The target is a bacterial toxin.

Target sequence: MYEWDEDKEARNRAKHRIGFSSVWQFEWDTAVYERDDRYDYGEERFRAFGYIGERPFCLVYTPRGENLRIISLRPMHEKEARRYGISKR

Starting antibody Fv, with heavy chain (HC) and light chain (LC) each numbered sequentially: VH: QVQLVQSGAEVKKPGASVKVSCKASGYTFNKFSISWVRQAPGQGIEWMGWIMANQGAANYAQKVQGRVTMTTDRSTSTAYMDLRSLRSDDTAVYYCARIGFGINVPPESPELKAVWGQGTTVTVSS VL: DVVMTQSPLSLPVTLGQPASISCRSSQSLTDSNGNSYLNWFQQRPGQSPRRLIYKNRPDPSGVPDRFSGSGSGTDFTLKISRVEAEDVGFYYCMQSYQTRYTFGGGTKVEIK

Modelled complex:
């Protein structure tokens, strides 16, 4: 199950032109994962780099109970795509 | 039928390591985290950590941080818990469980049911 | 880490009568949407634990109607409306709000 803050979803949609509901189409099985340790958020945060359809995306999330809380979802930058070996297909 | 089947009992000396296996069947292994807990004789339940099956990312309890490594083998649907530098107070029954979060799990899915392994007794004695 | 405190440590009960177990957390387990990340487990003697309450609601696996969870924030209660002989054993609360889960110390339920 996915959950999110409605205000963050609205801001993400305005900025990146994608809603958090698109996470249902995210390809988890082929994604590249890393822990997001850049700050002490008071909780563990993770980044997943993977496909929605033909396009690579960066998904930031955190587990909460049996849900994944979606924090942001955006297309990958070209430099990121090269770094992680994930390109438009 | 959803099952978690653990490896058999272990007897170890202080300073050794133990690796307990947990084989999953009857559900999509990659969709869920696997938690490990333990219960010393006559004691309560202590959570040791979880691992995300599809990505291998793990989160450990403070008390065992640095001594435990959790891994998965996606091809065999098996989770592992490796506890090093064993002490006598590590004597416990160790359980794996699907009690945490999952990926792409719809609301009201039967996959939301908790599943426990049968337990693995680890005895640490000199 | 979130500290979970259960009371009582031992709860002698009479068959057919109600029983309650308290669980208190060192920080709120309830999010801004009203979801409470507080779970209850039952462990019968010699058995693996069983989840009775998931996120302060009856477990989706189906549990007897006599079990219910209540409370919010930092104070939660497991209620047994009519105790049956099979309810003997240990009960544990667990928070899943933080990524490092923590259990309460447990409550022994026994027939007096």
């Amino acid at each position: 199950m996915y959950e999110w803050d409605e205000d963050k979803e609205a801001r993400n949609r305005a900025k990146h032109r994608i809603g958090f509901s698109s996470v249902w189409q995210f390809e988890w099985d082929t994604a590249v994962y890393e822990r997001d340790d850049r700050y002490d958020y008071g909780e563990e945060r993770f980044r997943a780099f993977g496909y929605i359809g033909e396009r690579p995306f960066c998904l930031v999330y955190t587990p909460r109970g049996e849900n994944l809380r979606i924090i942001s979802l955006r297309p990958m930058h070209e430099k990121e795509a090269r770094r992680y070996g994930i390109s438009k297909r | 039928q959803v099952q978690l089947v653990q490896s058999g009992a272990e007897v170890k000396k202080p300073g050794a390591s133990v690796k307990v296996s947990c084989k999953a069947s009857g559900y999509t292994f990659n969709k869920f985290s696997i938690s490990w807990v333990r219960q010393a004789p006559g004691q309560g339940i202590e959570w040791m950590g979880w691992i995300m099956a599809n990505q291998g990312a793990a989160n450990y309890a403070q008390k065992v941080q640095g001594r435990v490594t959790m891994t998965t083998d996606r091809s065999t649907s098996t989770a592992y818990m490796d506890l090093r530098s064993l002490r006598s107070d590590d004597t416990a029954v160790y359980y794996c469980a699907r009690i945490g979060f999952g990926i792409n799990v719809p609301p009201e899915s039967p996959e939301l049911k908790a599943v426990w392994g049968q337990g693995t007794t680890v005895t640490v004695s000199s | 880490d979130v500290v979970m405190t259960q009371s009582p440590l031992s709860l002698p009960v009479t068959l057919g009568q109600p029983a309650s177990i308290s669980c208190r957390s060192s920080q709120s387990l309830t999010d801004s949407n009203g979801n409470s990340y507080l779970n209850w487990f039952q462990q019968r003697p010699g058995q693996s634990p069983r989840r009775l309450i998931y996120k302060n609601r009856p477990d989706p696996s189906g549990v007897p109607d006599r079990f219910s969870g209540s409370g919010s924030g930092t104070d939660f209660t497991l209620k047994i409306s009519r105790v049956e002989a099979e309810d003997v054993g240990f009960y544990y609360c667990m928070q899943s709000y933080q990524t490092r889960y923590t259990f309460g110390g447990g409550t022994k339920v026994e027939i007096k």

Every structure and binding outcome described here is a computational prediction, not a measurement.

The first design combines HC G100R with LC S96Y. HC G100, in CDR-H3, grazes target G65 and E66, while LC S96, in CDR-L3, forms a backbone-to-backbone hydrogen bond with target G65. Predicted affinity is lower, so the starting antibody remains the working design. The variant cannot be placed reliably on the toxin. Added bulk may crowd the target loop, but the two mutations cannot be judged separately here.

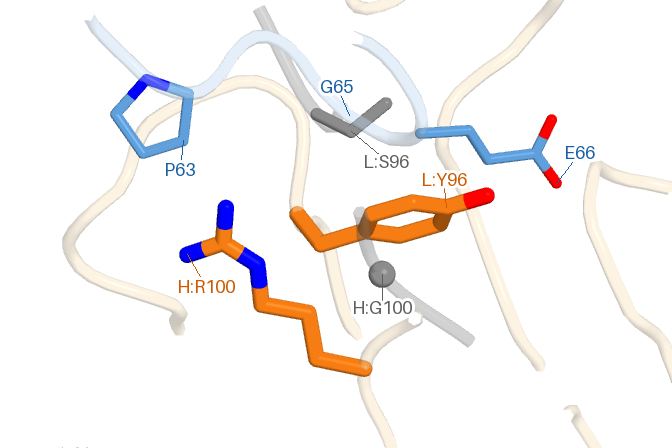
LC S96Y and HC G100R near target P63, G65 and E66, with old side chains gray, new ones orange and target residues blue. Dashes in these pictures mark polar contacts in a single prediction; the discussion ignores those that don't recur across predictions.

Next come HC S33D and HC N104G. HC S33, in CDR-H1, has no consistent target contact, whereas HC N104, in CDR-H3, hydrogen-bonds to target Y2 and rests against Y2 and W24. The pair lowers predicted affinity and is dropped. No dependable binding mode emerges. Glycine may loosen the loop as well as removing side-chain contacts, or the new negative charge may be unwelcome.

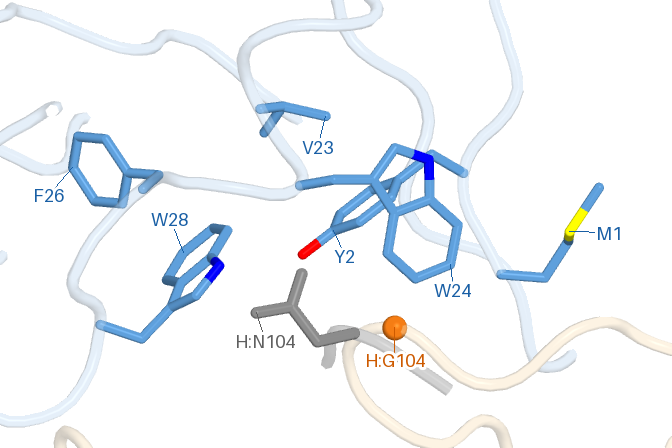
HC N104G, overlaid on the earlier pose, with target M1, Y2, V23, W24, F26 and W28.

The third design pairs HC K31Y in CDR-H1 with HC Q55W in CDR-H2. The lysine has no stable partner on the toxin, and the glutamine lies against target Y33. Predicted affinity is higher, and both mutations enter the working design.

HC Y31 now leans on target D29 and hydrogen-bonds to it, while HC W55 spreads across target W28, Y33, F46, Y61, P63 and L68. A broad indole ring plausibly suits this largely hydrophobic patch better than a polar amide, although either mutation could supply the gain. Elsewhere, new hydrogen bonds join HC N54 to target D29, HC F101 to target G65 and LC S32 to target D5, while HC W50 and HC N104 lose some packing.

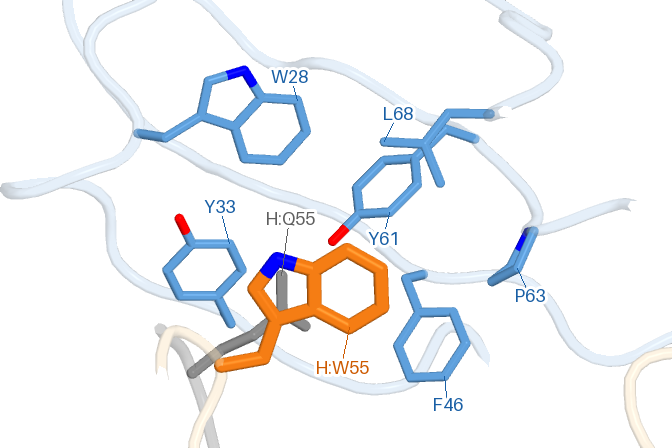
HC Q55W with target W28, Y33, F46, Y61, P63 and L68.

HC I99P changes a residue at the base of CDR-H3 that only brushes target E66. Predicted affinity is much lower, and isoleucine stays. The modelled complex is too uncertain to interpret. Since so little direct contact is at stake, proline probably acts by restricting the backbone and distorting the loop.

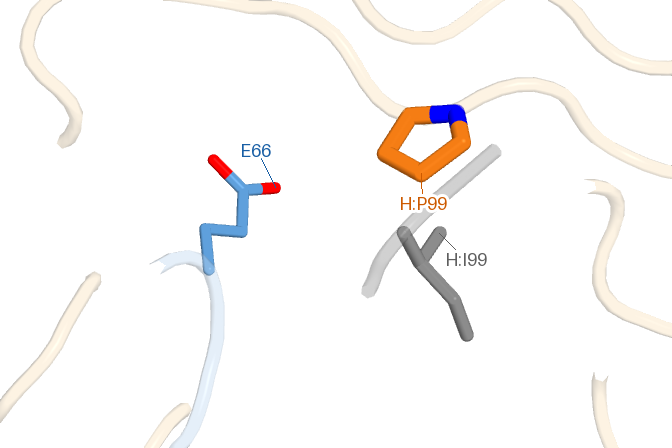
HC I99P, overlaid on the earlier pose, beside target E66.

HC G102A adds a methyl group in CDR-H3, where glycine makes glancing contact with target M1, E66 and L68. Predicted affinity is essentially unchanged, so the working design keeps glycine. The alanine backbone hydrogen-bonds to that of target E66, but HC N104 loses a hydrogen bond to target Y2. The two effects may cancel.

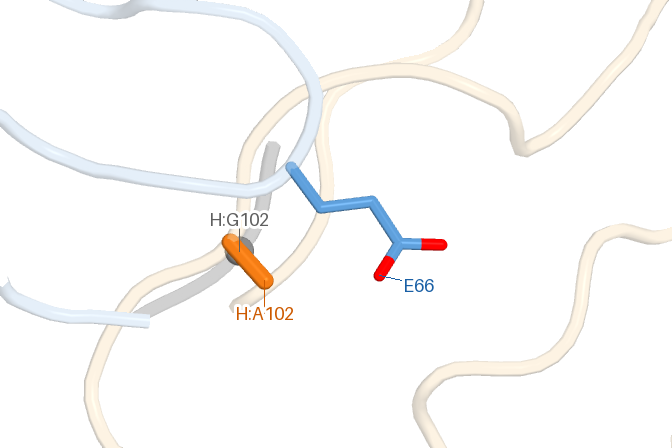
HC G102A beside target E66.

The sixth design replaces two aromatic residues through HC F101N and LC Y37R. HC F101, in CDR-H3, sits against target P63, E66 and L68 and shares a backbone hydrogen bond with G65. LC Y37, in CDR-L1, hydrogen-bonds to target E3 and contacts R64. The result is far lower predicted affinity, and neither mutation is kept. With no trustworthy pose to inspect, a reasonable inference is that one or both rings provide packing that the more polar replacements cannot.

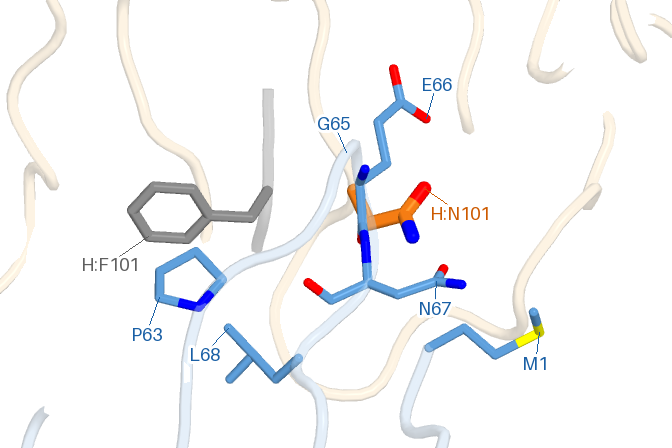
HC F101N, overlaid on the earlier pose, with target M1, P63, G65, E66, N67 and L68.

HC W55N is then combined with LC Y97F. The tryptophan covers the hydrophobic patch around target Y33 and Y61, and LC Y97, in CDR-L3, lies along target R64 with a backbone hydrogen bond to it. Predicted affinity falls much lower, leaving the working design as it is. The binding geometry is unresolved. Shrinking tryptophan to a small amide seems the likelier cause, but loss of the tyrosine hydroxyl may contribute.

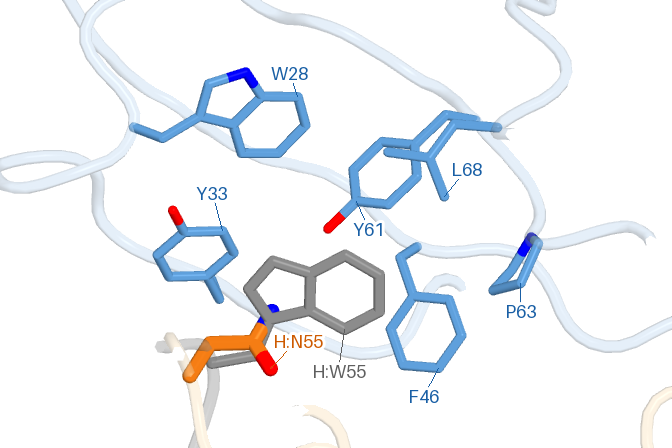
HC W55N, overlaid on the earlier pose, with target W28, Y33, F46, Y61, P63 and L68.

HC I103T alters a CDR-H3 residue nestled against target W28 and L68. This single mutation gives much lower predicted affinity and is discarded. The antibody no longer settles into a clear position. Threonine is also branched, but it is smaller and polar, which suggests that these target residues need a hydrophobic partner.

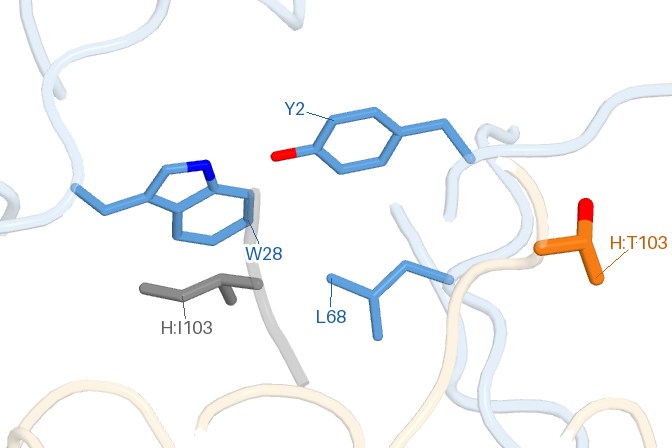
HC I103T, overlaid on the earlier pose, with target Y2, W28 and L68.

HC N104D turns the amide that hydrogen-bonds to target Y2 into a carboxylate of similar shape. Predicted affinity is far lower, so asparagine remains. No reliable contacts can be read from this model. Aspartate lacks the amide's hydrogen-bond donor, and its charge may be costly to bury near the target's aromatic residues.

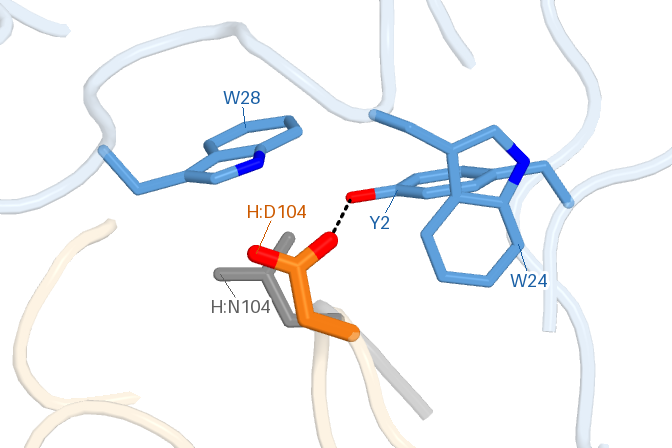
HC N104D with target Y2, W24 and W28.

The tenth design makes LC S96Y alone, at the serine whose backbone bonds to target G65. Predicted affinity comes out higher, and the tyrosine joins the working design.

LC Y96 preserves the backbone bond, presses against target G65 and E66, and adds a hydrogen bond to E66. That glutamate also gains a hydrogen bond from LC Y54 and a salt bridge with LC K55. Fuller engagement of this target loop appears to outweigh the hydrogen bonds lost between HC F101 and target G65 and between HC N104 and target Y2. The result also points to HC G100R as the problem in the first design, though the surrounding sequence has changed since then.

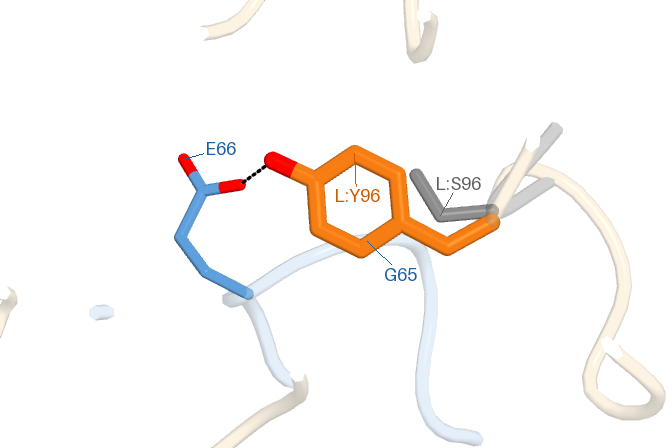
LC S96Y with target G65 and E66.

HC G100Q and HC N104F follow. The glycine skims target G65 and E66, and the asparagine now makes only faint contact with target Y2 and W28. Together they leave predicted affinity much lower and are not carried forward. No convincing arrangement is found for the complex. Either larger side chain could disturb CDR-H3, since light contact need not mean spare room.

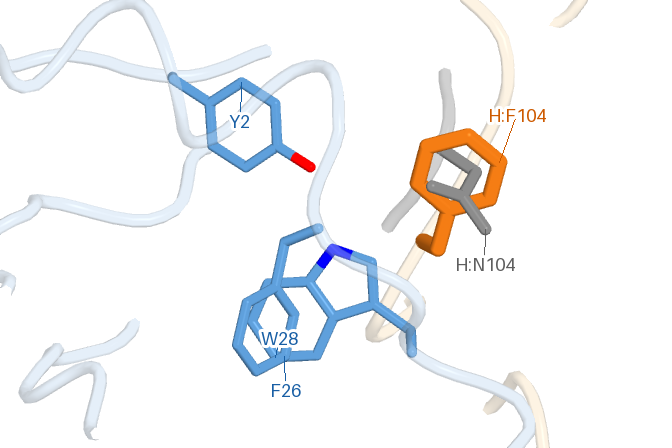
HC N104F with target Y2, F26 and W28.

HC G102A returns, now alongside LC Y96, with the glycine still marginally touching target M1, E66 and L68. Predicted affinity holds about level, and glycine is retained. Alanine makes the same slight contacts, while HC P107 picks up target W24. A methyl group seems to be tolerated here without offering much.

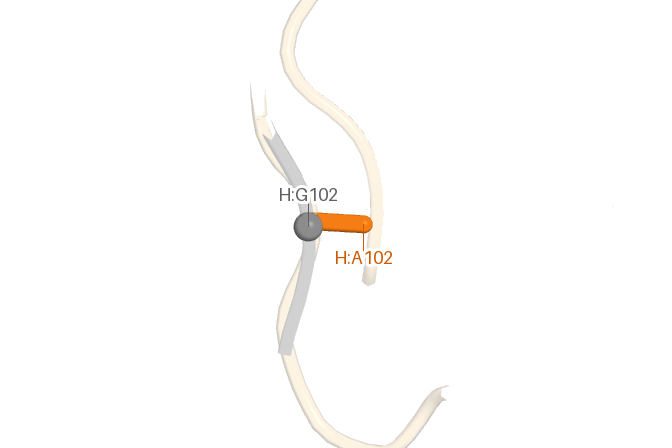
HC G102A, with no target residue close enough to be drawn.

HC G100H places an imidazole ring at the glycine bordering target G65 and E66. The design has much lower predicted affinity and is set aside. Its placement on the toxin is uncertain, but this time position 100 is isolated as the cause. Consistent with the arginine and glutamine designs, the site may lack space for a large side chain or need a backbone shape that favors glycine.

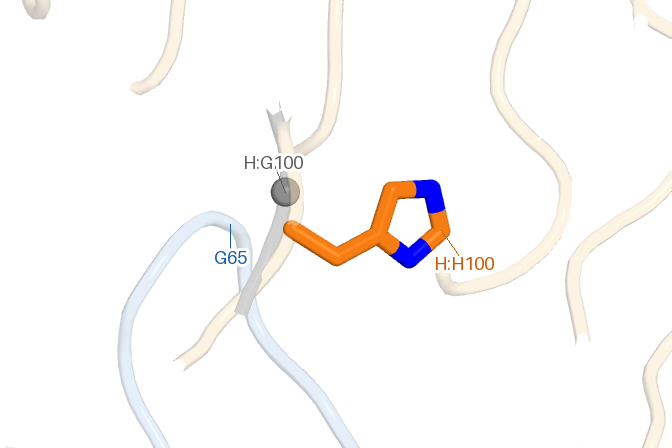
HC G100H beside target G65.

The fourteenth design carries HC W55I and HC V105L. The tryptophan currently contacts target Y33, F46, Y61, P63 and L68, while the CDR-H3 valine just reaches target M1. Predicted affinity is much lower, and both mutations are dropped.

HC I55 meets only target W28 and Y33, and HC L105 stays peripheral. In addition, HC Y31 loses its packing against target D29, and HC N54 its hydrogen bond to target Y33. The contacts suggest that position 55 needs breadth as well as hydrophobicity, though an effect of the leucine cannot be excluded.

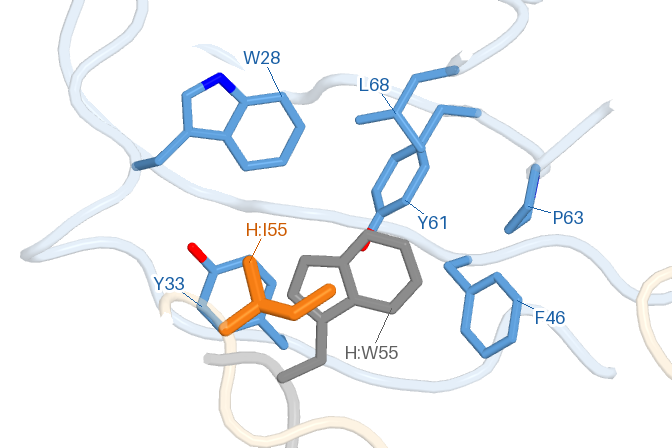
HC W55I with target W28, Y33, F46, Y61, P63 and L68.

HC A57L lengthens a CDR-H2 side chain that lightly touches target R35 and F46. With leucine, predicted affinity is higher, and this becomes the working design. HC L57 lies against target Y33, E34 and F46, while HC W55 gives up target F46 and HC P107 gives up target M1. Leucine probably covers a stretch of the target's strands that alanine is too short to bury.

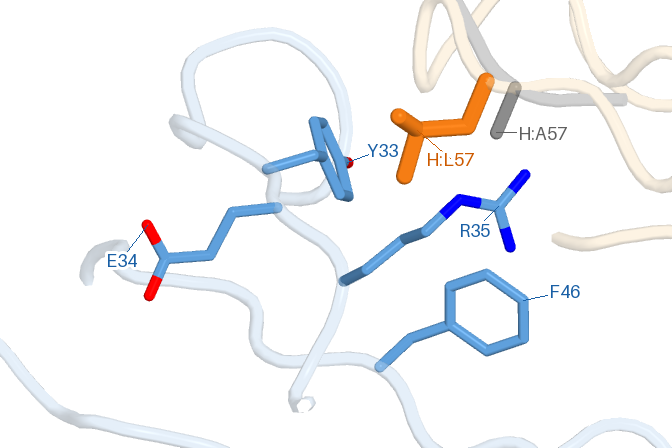
HC A57L with target Y33, E34, R35 and F46.

HC G100R is next paired with LC Y97N. The glycine remains at the edge of target G65 and E66, and the tyrosine holds target R64 through packing and both backbone and side-chain hydrogen bonds. Predicted affinity drops far lower, so the working design stands. No pose is credible enough to analyze. The outcome fits the apparent intolerance of bulk at HC position 100, leaving the cost of replacing the tyrosine unknown.

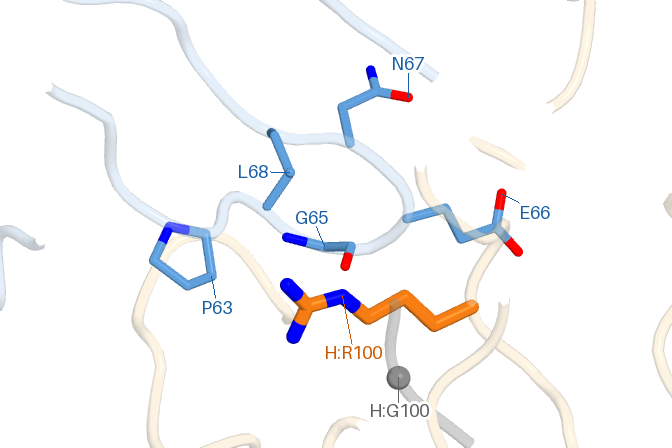
HC G100R with target P63, G65, E66, N67 and L68.

LC Y96H and LC T99Y both alter CDR-L3. LC Y96 contacts target G65 and hydrogen-bonds to G65 and E66, while LC T99 rests on target P63. Predicted affinity is much lower for this pair, and neither is adopted.

LC H96 keeps the interactions with target G65 but lacks the bond to E66. LC Y99 contacts target E43 and E44 instead of P63. LC Y97 also loses a hydrogen bond to target R64, although HC N59 gains one to target R35. A looser hold on the target segment from P63 to E66 is a plausible explanation, and either mutation could be responsible.

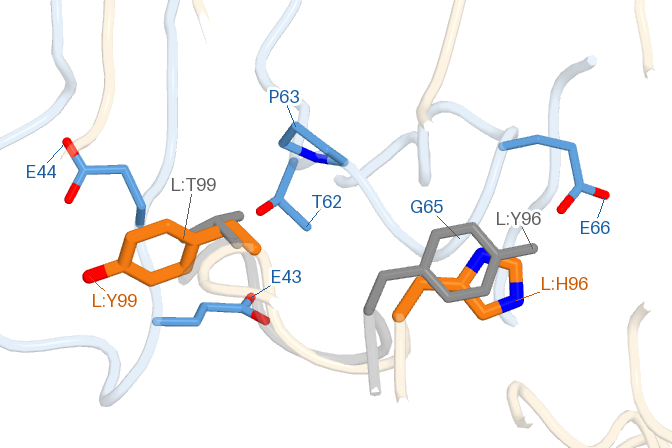
LC Y96H and LC T99Y with target E43, E44, T62, P63, G65 and E66.

The best design overall carries HC K31Y, HC Q55W, HC A57L and LC S96Y. Its predicted affinity is much higher than that of the starting antibody, and its interface is modelled with confidence.

Final sequence: VH: QVQLVQSGAEVKKPGASVKVSCKASGYTFNYFSISWVRQAPGQGIEWMGWIMANWGLANYAQKVQGRVTMTTDRSTSTAYMDLRSLRSDDTAVYYCARIGFGINVPPESPELKAVWGQGTTVTVSS VL: DVVMTQSPLSLPVTLGQPASISCRSSQSLTDSNGNSYLNWFQQRPGQSPRRLIYKNRPDPSGVPDRFSGSGSGTDFTLKISRVEAEDVGFYYCMQYYQTRYTFGGGTKVEIK

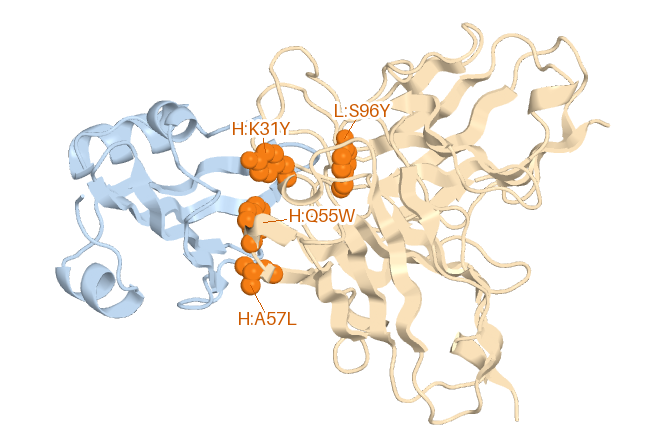
The whole final complex, with the target pale blue, the antibody pale orange and side chains that differ from the start shown as orange spheres.

The predictions favor a binder that covers the toxin's hydrophobic surface at W28, Y33, F46, Y61, P63 and L68. That means a broad aromatic side chain at HC 55, a longer aliphatic one such as leucine at HC 57, and a hydrophobic one at HC 103, supported by the rings of HC W50 and HC F101. At the rim, HC Y31 and HC N54 supply hydrogen bonds to target D29 and Y33, respectively, although the tyrosine's separate benefit is untested.

They also favor surrounding the target turn from R64 to E66 with side chains that can both pack and hydrogen-bond. Tyrosines at LC 37, 54, 96 and 97 line this turn, with the clearest evidence at LC 96, and LC K55 offers a positive charge to target E66.

Within CDR-H3, the predictions argue against proline at HC 99, bulk in place of HC G100, threonine at HC 103 and aspartate at HC 104, while alanine at HC 102 is neutral. Designs that remove interface aromatics also fare poorly, though each includes a second mutation. The favored pattern leaves CDR-H3 intact and adds contact from the neighboring loops.